Biochemist: The target is an RNA-binding protein AU-1/Ribonuclease E/G domain-containing protein from Tissierellia, possibly just one domain of it. Its sequence is: MKYYRLKNEIETVTILYELDRLYQIVVEKNDEIPVGSIVHGRVKKIDKKARLTFVDIGEKEDAFCAEKTGLKAGDDTFFNIRKTPDEEKFYTVDMDLKLERNSSLLRIIPKKSGEFEIIFEKSSIGSSLKDEKRSGIETKENSCDVKTNKNLFDKNLKYERILLEKWKEIFSMKNTLPIPKIVYKAPTKSEKIIEEQNAELSSDKDEVVVLLKNGKQNFERRVDLEKGYLYVDTLPYMTIVDVNSGDYSEFFDSVLNRMEVNKDAMKKLSEIIKLRNLEGVIIMDILKLPGKMNREFLEYLKSEYEDINFHGITKLGMLEMTIKKTGGEKITAEKISSLIGTLENI

The starting design is an 89-residue minibinder: DDIEDLVYERLEDDLLLILDLLEPFGIDVDDVDIVIRARPAGDDRYIADIEIRLRGERRRIDAEIIYEKRRDEDGDIYLERLRARIRVR

Predicted structure:
């Protein structure tokens, strides 16, 4: 996996690719605070009727917190960036402070005055555990061992140690100016993907231009399959996909063949979802299958595409799915042409 | 009993981590007095309930650590920490 990066005054474009194919294109605004960042903010106003707290985080517009905070106007503390304005018009913040590295999660949750919780857990499982009640307090067995082991602290806690050092750094800023300020900038979407894919930086713009040109059809309304084609129509609130077997169906129309075409269609659509950054509701008009085979197809899809939520096949034969919104710009054929032009002129 | 020994061995490292996490909050971690109760919780899970008493600190400090018994590639038993929760109240 390689990546090529283009940056201008407004945005950074990260193009991830391997061998002879595009993998993903990520467009990110340079001035946007990433989700998961921590800001030292100041409470501007509390609207008790709406149950909203408005927070100055140093942006043009105030952020808001929709949960009960126990804060008052003029208070300053750390806030987590929960959502960016692209989804909600304004930043949304909460007080669930999180640092995460490679599935290790360290959370700090302020409570009422002077009270807080620190939670250290694996990021995939943390919400499933419940507190246990204690029946009493026992006298400690060995206090000297705790102090002795402080000097022998484990060197194998690679990611936990990184998170701890980061927390110490962040909290050292508690009584510093300015307020507001960013005290921790979370990794961006592109940075997360680069780390997950172990992608290497590329300086080869000509390689990227060839891949963009060869892959341009994946951004057009009609996209060819091995056995048929897709029409992909993007609306403001959903994406509609039509599966067409073309001339192939004239000679080989069987239930098993329709299953294979539907599988090929979904394989291509999963590539398009990544390449175009498609999010939200996607409806695919599949080739008709018997009810038993529809259940088999859904089971296959749920096991094969873990990042897609499949809701079922409707009475009209429409496959319903949703993609979790992570934000960012949808990539159009016009954007691809613009990227090619930019790369050719540098 | 072998499991209980393993819980307390893992717990020593986790207690040092907990004390390090408390220092940025202005909690002096010298001269700690620690009360521990470890118990099985079913499904190869073990819970350590910890009360931490620090000289001069008025807030109540307790922790709950949840471990899960696992086997490595060689079949040797180890504990994985699923969650540590520290409450300062």
């Amino acid at each position: 996996m390689k990546y090529y990066r283009l940056k201008n005054e407004i945005e950074t474009v990260t193009i991830l690719y391997e061998l002879d194919r595009l993998y993903q294109i990520v467009v990110e605004k340079n001035d946007e605070i990433p989700v998961g960042s921590i800001v030292h903010g100041r409470v501007k106003k509390i609207d008790k009727k709406a149950r909203l707290t408005f927070v100055d985080i140093g942006e043009k517009e105030d952020a808001f917190c929709a949960e009960k905070t126990g804060l008052k106007a003029g208070d300053d503390t750390f806030f987590n960036i929960r959502k960016t304005p692209d989804e909600e018009k304004f930043y949304t913040v909460d007080m669930d402070l999180k640092l995460e590295r490679n599935s290790s999660l360290l959370r700090i949750i302020p409570k009422k005055s002077g009270e807080f919780e620190i939670i250290f857990e694996k990021s995939s499982i943390g919400s499933s555990l419940k507190d246990e009640k204690r029946s009493g307090i026992e006298t400690k067995e060995n206090s000297c061992d705790v102090k002795t082991n402080k000097n022998l602290f484990d060197k194998n806690l690679k990611y936990e140690r990184i998170l701890l050092e980061k927390w110490k750094e962040i909290f050292s800023m508690k009584n510093t100016l300015p307020i507001p300020k960013i005290v921790y900038k979370a990794p961006t979407k592109s940075e997360k993907i680069i780390e997950e894919q172990n992608a290497e930086l590329s300086s080869d713009k000509d390689e990227v231009v060839v891949l963009l040109k060869n892959g341009k059809q994946n951004f057009e309304r009609r996209v060819d399959l091995e056995k048929g084609y897709l029409y992909v129509d993007t609306l403001p609130y959903m994406t509609i996909v039509d599966v067409n077997s073309g001339d192939y169906s004239e000679f080989f129309d069987s239930v098993l063949n329709r299953m294979e075409v539907n599988k090929d269609a979904m394989k291509k659509l999963s590539e398009i979802i990544k390449l175009r950054n498609l999010e939200g509701v996607i409806i695919m008009d599949i080739l008709k299958l018997p009810g038993k085979m529809n259940r088999e197809f859904l089971e296959y899809l749920k096991s094969e595409y873990e990042d897609i939520n499949f809701h079922g096949i409707t009475k009209l034969g429409m496959l319903e799915m949703t993609i979790k919104k992570t934000g960012g710009e949808k990539i159009t054929a016009e954007k691809i042409s613009s990227l090619i032009g930019t790369l050719e002129n540098i | 009993d072998d499991i209980e020994d393993l819980v307390y061995e893992r717990l020593e490292d986790d207690l040092l981590l907990i004390l390090d996490l408390l220092e940025p909050f202005g909690i002096d971690v010298d001269d700690v007095d620690i009360v521990i109760r470890a118990r099985p919780a079913g499904d190869d899970r073990y819970i350590a309930d910890i009360e931490i008493r620090l000289r001069g600190e008025r807030r109540r400090i307790d922790a709950e650590i949840i471990y899960e018994k696992r086997r490595d590639e060689d079949g040797d038993i180890y504990l994985e920490r699923l969650r540590a929760r520290i409450r300062v109240r």

Where does it sit on the target?

Structural biologist: Its fourth strand pairs with the target strand carrying F116, I118 and F120, while its first helix rests against a hydrophobic patch that includes target L106, I108, L164 and F171. All the structures and binding effects here are computed, not measured. Each design is compared with the parent, the best one so far.

Biochemist: How does binding shift, if at all, with R60D+E80K?

Structural biologist: It is predicted to shift sharply downward, so the parent stays. Binder R60, in strand 3, has no stable contact, and E80, in strand 4, only grazes target K122. Lysine at 80 might repel K122, but the mutant cannot be placed reliably, and either mutation could be responsible.

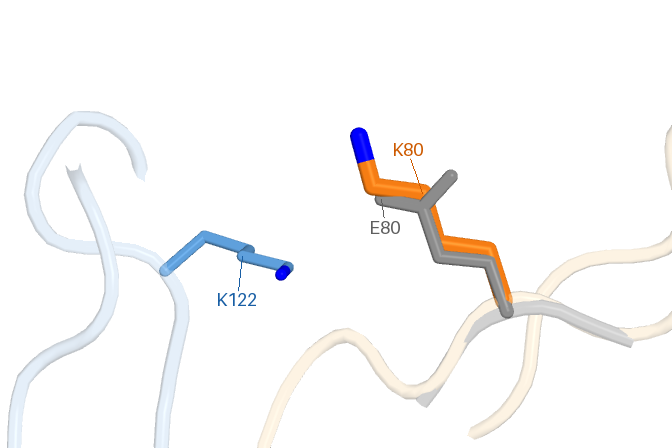
E80K laid onto the parent's pose, with the old side chain gray, the new one orange and target K122 blue. In every panel, a dashed line is a polar contact in that particular model; the text follows the consensus of the predictions, so the two can differ.

Biochemist: Say whether A38I+R81N+A84I raises binding.

Structural biologist: It does in the prediction, and this becomes the parent. In strand 1, I38 gains packing against target I137. In strand 4, N81 trades arginine's salt bridge to target E160 for hydrogen bonds to K122, and I84 keeps the backbone pairing with target F120. Isoleucine suits strands, which may help, but the pose shifts and no single mutation can take the credit.

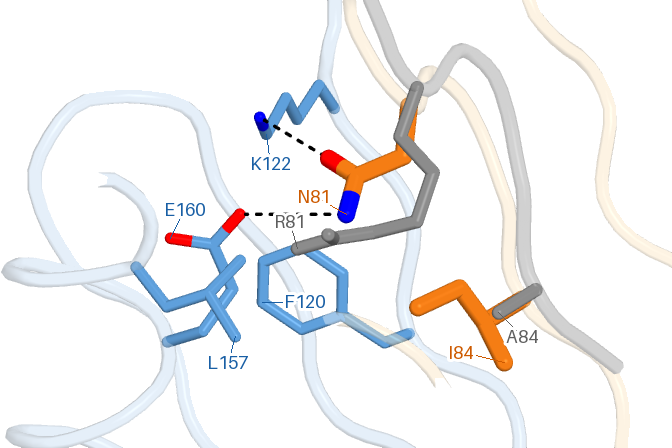
R81N+A84I with target F120, K122, L157 and E160.

Biochemist: Suppose R10F+D28A is introduced. What happens to binding?

Structural biologist: Probably little change, by the model, so neither is kept. Binder R10, in helix 1, sits near the like charge of target K122. Phenylalanine removes that charge but finds no partner, and loop position 28 makes no lasting contact either way. Strand 1 also loses contacts, including R39's salt bridge to target D131, perhaps offsetting any relief.

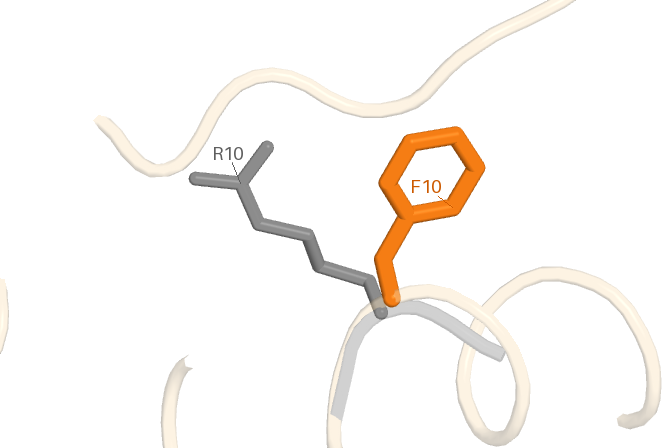
R10F with the parent laid onto the new pose and no target residue near enough to draw.

Biochemist: Give me a call on L17E+V32D+I38P+V88I: keep, cut, or indifferent?

Structural biologist: Cut; predicted binding is far worse, with no dependable pose. In the parent, L17 lies against target L157 and E160, V32 against V146, I38 against I137, and V88 against F116. Putting acids into packed positions is probably costly, as is proline in a strand, since it lacks a backbone hydrogen-bond donor. The milder V88I cannot be judged separately.

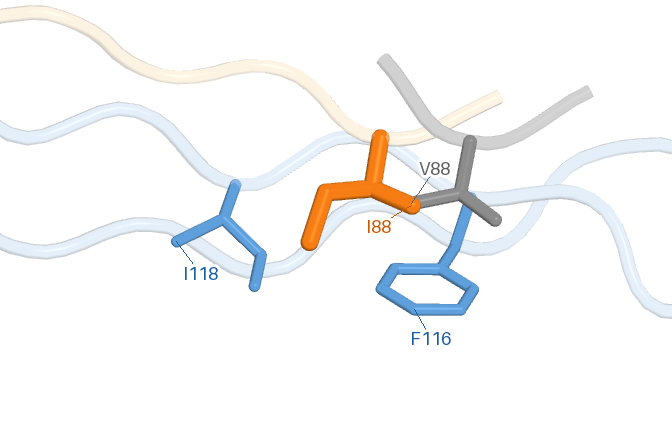
V88I laid onto the parent's pose beside target F116 and I118.

Biochemist: Does D14I+R59N+I86G enhance binding?

Structural biologist: No, it greatly reduces predicted binding and is dropped. Binder D14 in helix 1 and R59 in a loop only brush the target, whereas I86 in strand 4 meets target I118 through both backbone and side chain. Glycine removes that side chain and makes a strand more flexible. That is the likeliest cause, though there is no trustworthy pose to confirm it.

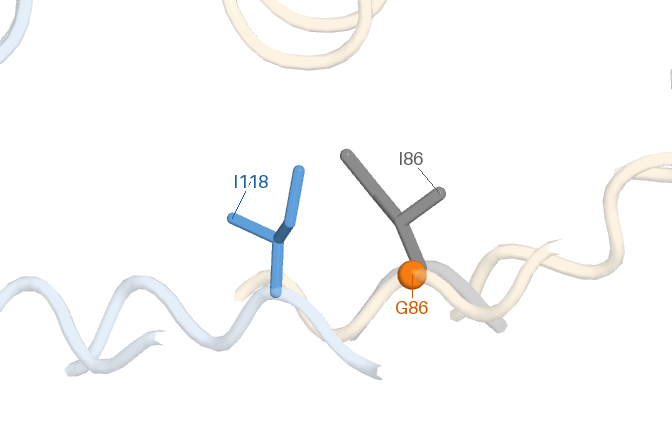
I86G laid onto the parent's pose beside target I118.

Biochemist: Which way, if any, does binding shift with V32I+I84R?

Structural biologist: Downward in the model, so the parent stands. Binder R84 keeps the backbone bond to target F120, adds packing there and forms a salt bridge with E160. But the pose moves, and I32 loses valine's backbone bond to target C144 and its contact with V146. An attractive new salt bridge does not guarantee a better interface overall.

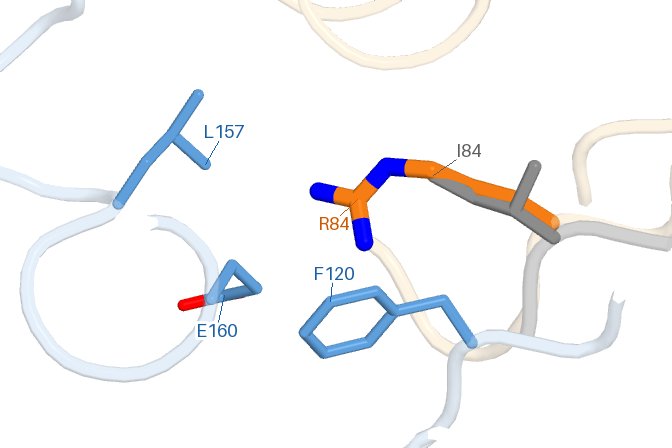
I84R with target F120, L157 and E160.

Biochemist: Tell me whether D14K+E80Q raises binding.

Structural biologist: It doesn't; it lowers predicted binding, and both are discarded. Binder K14 settles against target L157, which aspartate hardly reaches. However, E80 forms a salt bridge with target K122 in this parent, and neutral glutamine holds no contact in the shifted pose. Losing that charge pair plausibly outweighs the added packing.

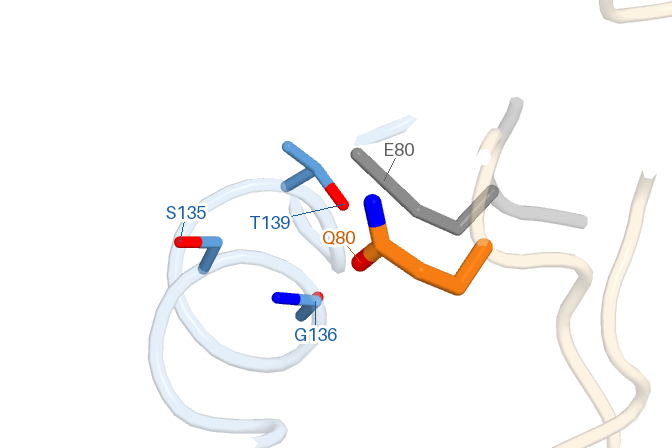
E80Q with the parent laid onto the new pose, showing target S135, G136 and T139.

Biochemist: Suppose the binder carries R10Y+V88H. What then?

Structural biologist: Binding is expected to weaken, so neither carries forward. Binder Y10 has no steady partner, where arginine lies near target K122. H88 retains valine's backbone pairing and packing with target F116 and adds a hydrogen bond to the G114 backbone. Those local contacts don't explain the decline, though the pose shifts and binder V32 loses its packing with target V146.

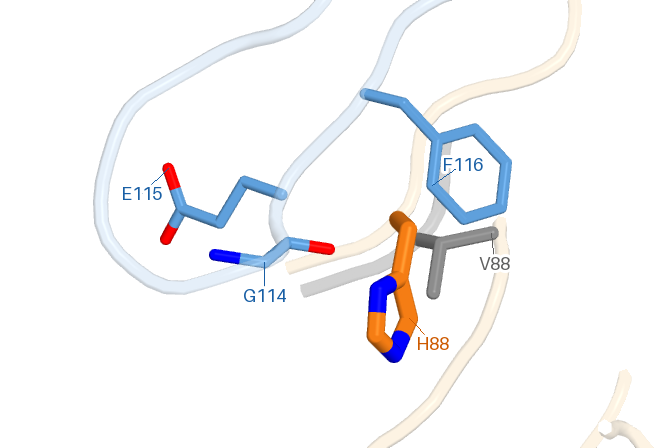
V88H with the parent laid onto the new pose, showing target G114, E115 and F116.

Biochemist: Keep, cut, or indifferent on L22F+P40M+E80K?

Structural biologist: Cut; computed binding falls steeply, and no convincing pose emerges. In the parent, helix residue L22 skims target F116 and I118, and strand residue P40 touches target E132. E80K turns the salt bridge with target K122 into a likely repulsion. That fits the earlier loss with E80K, although the larger side chains at 22 and 40 may contribute.

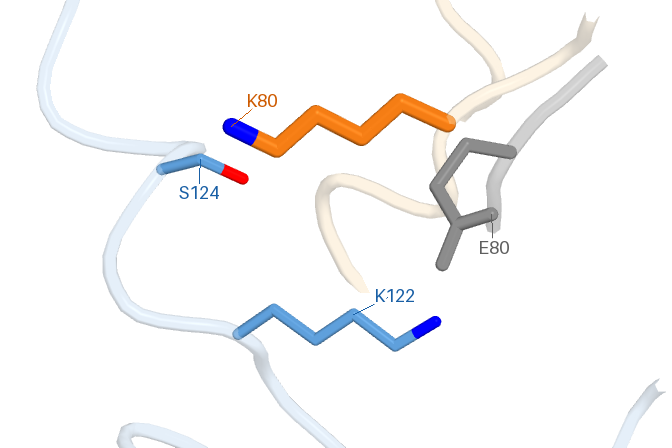
E80K laid onto the parent's pose beside target K122 and S124.

Biochemist: Does Y8R+L79I enhance binding?

Structural biologist: Yes, it enhances predicted binding, giving a new parent. In helix 1, Y8 only grazes target K140 and N142, while the long, polar R8 hydrogen-bonds to target T139. Binder L16 also gains packing with target K150. Position 79 makes no regular contact before or after, so any benefit from isoleucine may come from stabilizing strand 4.

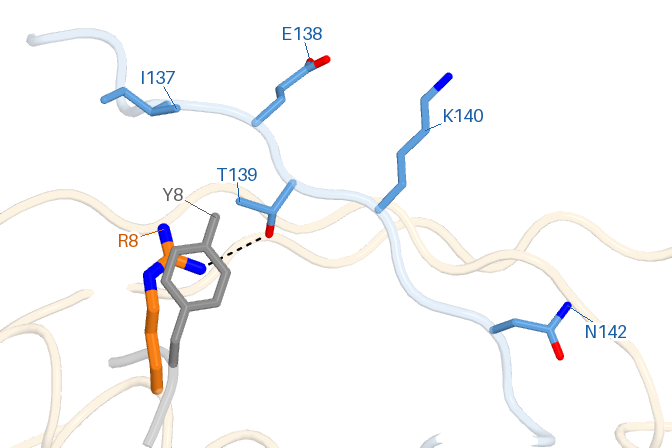
Y8R with target I137, E138, T139, K140 and N142.

Biochemist: Can you tell me how binding shifts with R10Y+D31Y+R85L?

Structural biologist: Far downward, as modelled, and the parent stays. Binder R10 now has a salt bridge to target E160, R85 has one to E117, and loop residue D31 hydrogen-bonds to target N142 and S143. The mutant adopts a different pose, with Y10 against target F153, L85 against E117 and I119, and Y31 unengaged. The new packing seems a poor substitute for polar contacts that may orient the binder.

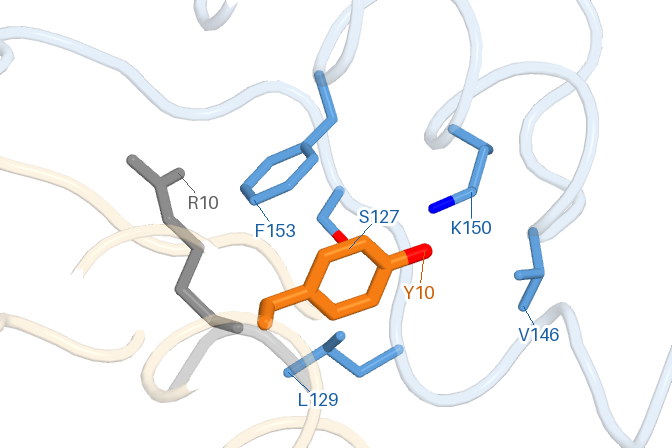
R10Y with the parent laid onto the new pose, showing target residues including V146, K150 and F153.

Biochemist: Say whether E12Y+R37Y+N81Q+V88L raises binding.

Structural biologist: It doesn't; predicted binding drops, so these are set aside. Y12 replaces a like-charge approach to target E141 with a hydrogen bond, and Y37 packs more widely but gives up a salt bridge to target E138. In strand 4, the longer Q81 loses asparagine's hydrogen bonds to target K122 and E160, while L88 keeps its backbone bond to F116 but loses the packing. Those losses may outweigh the tyrosines' gains.

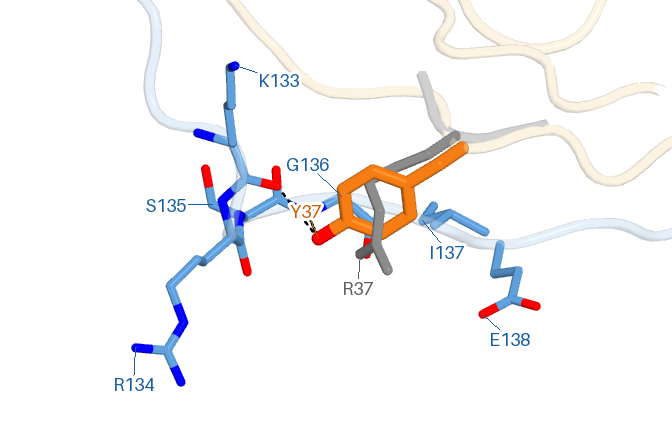
R37Y with target K133 through E138.

Biochemist: Suppose L16F+I34R goes in. What happens to binding?

Structural biologist: Little change is predicted, and the parent remains. F16 loses leucine's packing with target V146, K147 and K150, and R34 loses a backbone bond to target E141. As the pose shifts, binder R59 reaches the target's G114 backbone and Y78 meets target L152. Such gains may compensate, suggesting the contacts at 16 and 34 are replaceable.

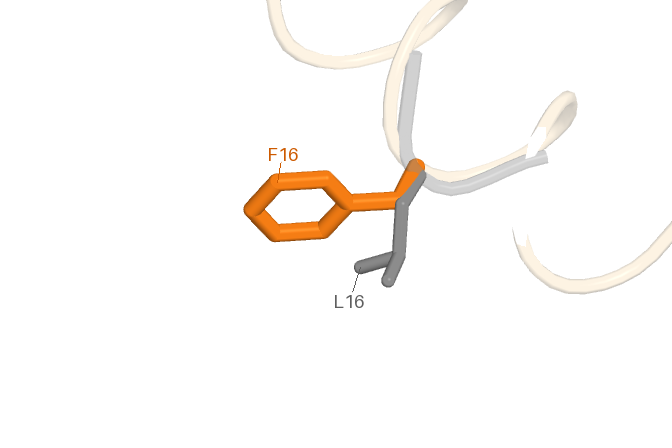
L16F with the parent laid onto the new pose and no target residue within drawing range.

Biochemist: What is your call on D20E+F25M+D43N+R70I: keep, cut, or indifferent?

Structural biologist: Keep; predicted binding improves, making this the parent. In helix 1, E20 still touches target L164 and forms salt bridges with R161 and K168, probably through its longer reach, despite nearby E165. Flexible M25 retains phenylalanine's contacts with target I108, F116, W167 and F171, but not I118. In strand 3, I70 packs against target I125 and N149, where arginine merely brushes S123. Loop residue N43 loses a faint contact with target S128. The pose shifts, R8's bond to target T139 disappears, and the credit cannot be divided.

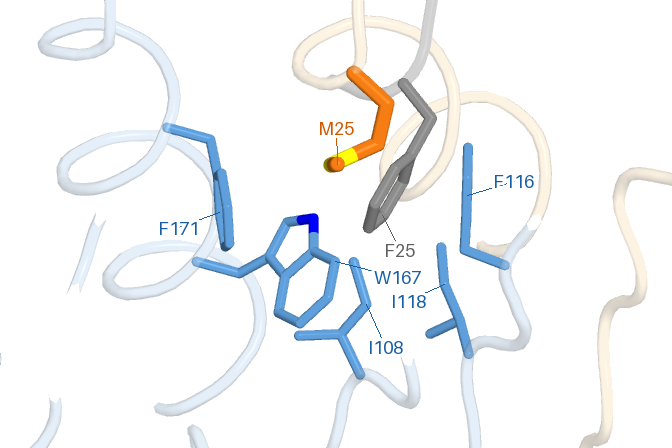
F25M with target I108, F116, I118, W167 and F171.

Biochemist: Does R59F+E68M+Y78E+E80M enhance binding?

Structural biologist: No, it severely reduces modelled binding and is rejected. In the parent, R59 hydrogen-bonds to the target's G114 backbone, and E68 to target S124 and the I125 backbone. Binder Y78 lies against target K150 and F153, and E80 bonds with target K122 and N156. The mutations replace polar partners with hydrophobes and an aromatic ring with an acid. That mismatch plausibly explains why no reliable pose remains.

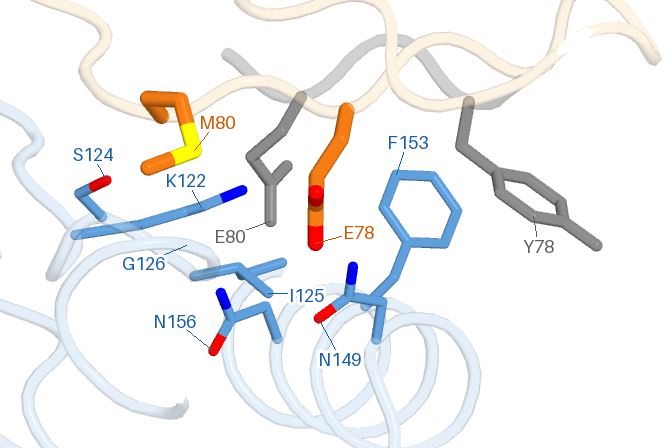
Y78E+E80M laid onto the parent's pose, with target residues including K122, F153 and N156.

Biochemist: Which design is best overall?

Structural biologist: The one carrying Y8R+D20E+F25M+A38I+D43N+R70I+L79I+R81N+A84I. It is predicted to bind far better than the start, with a confidently modelled interface. Its sequence is: DDIEDLVRERLEDDLLLILELLEPMGIDVDDVDIVIRIRPAGNDRYIADIEIRLRGERRRIDAEIIYEKIRDEDGDIYIENLRIRIRVR

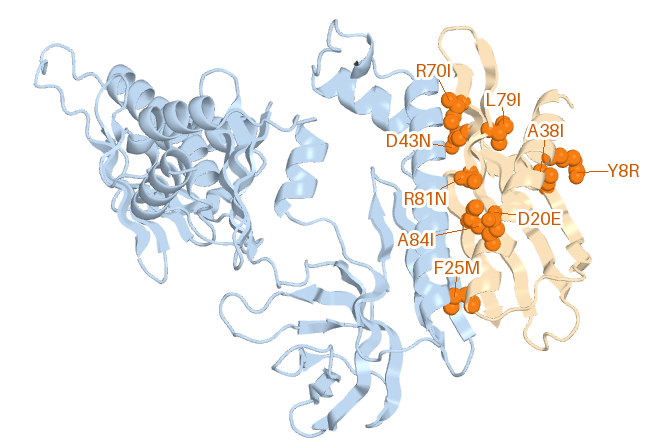
The final complex, with the target pale blue, the binder pale orange and side chains that differ from the start as orange spheres.

Biochemist: So what does this target want from a binder?

Structural biologist: The predictions favor a paired strand, with binder L82, I84, I86 and V88 bonded through the backbone to target K122, F120, I118 and F116. Beside it, they favor hydrophobic helix residues at 17, 21 and 25, covering the patch around target L164, W167 and F171, plus isoleucine at 70 and an aromatic at 78.

Around that core, they favor matched polar partners: binder E80 and N81 for target K122, E20 for R161 and K168, R85 for E117, and E68 for S124. They disfavor designs that remove the acid at 80, replace valine at 88, put glycine or proline into contacting strand positions, or put acids in place of packed hydrophobes. Because the mutations come in groups, each of these preferences remains an inference.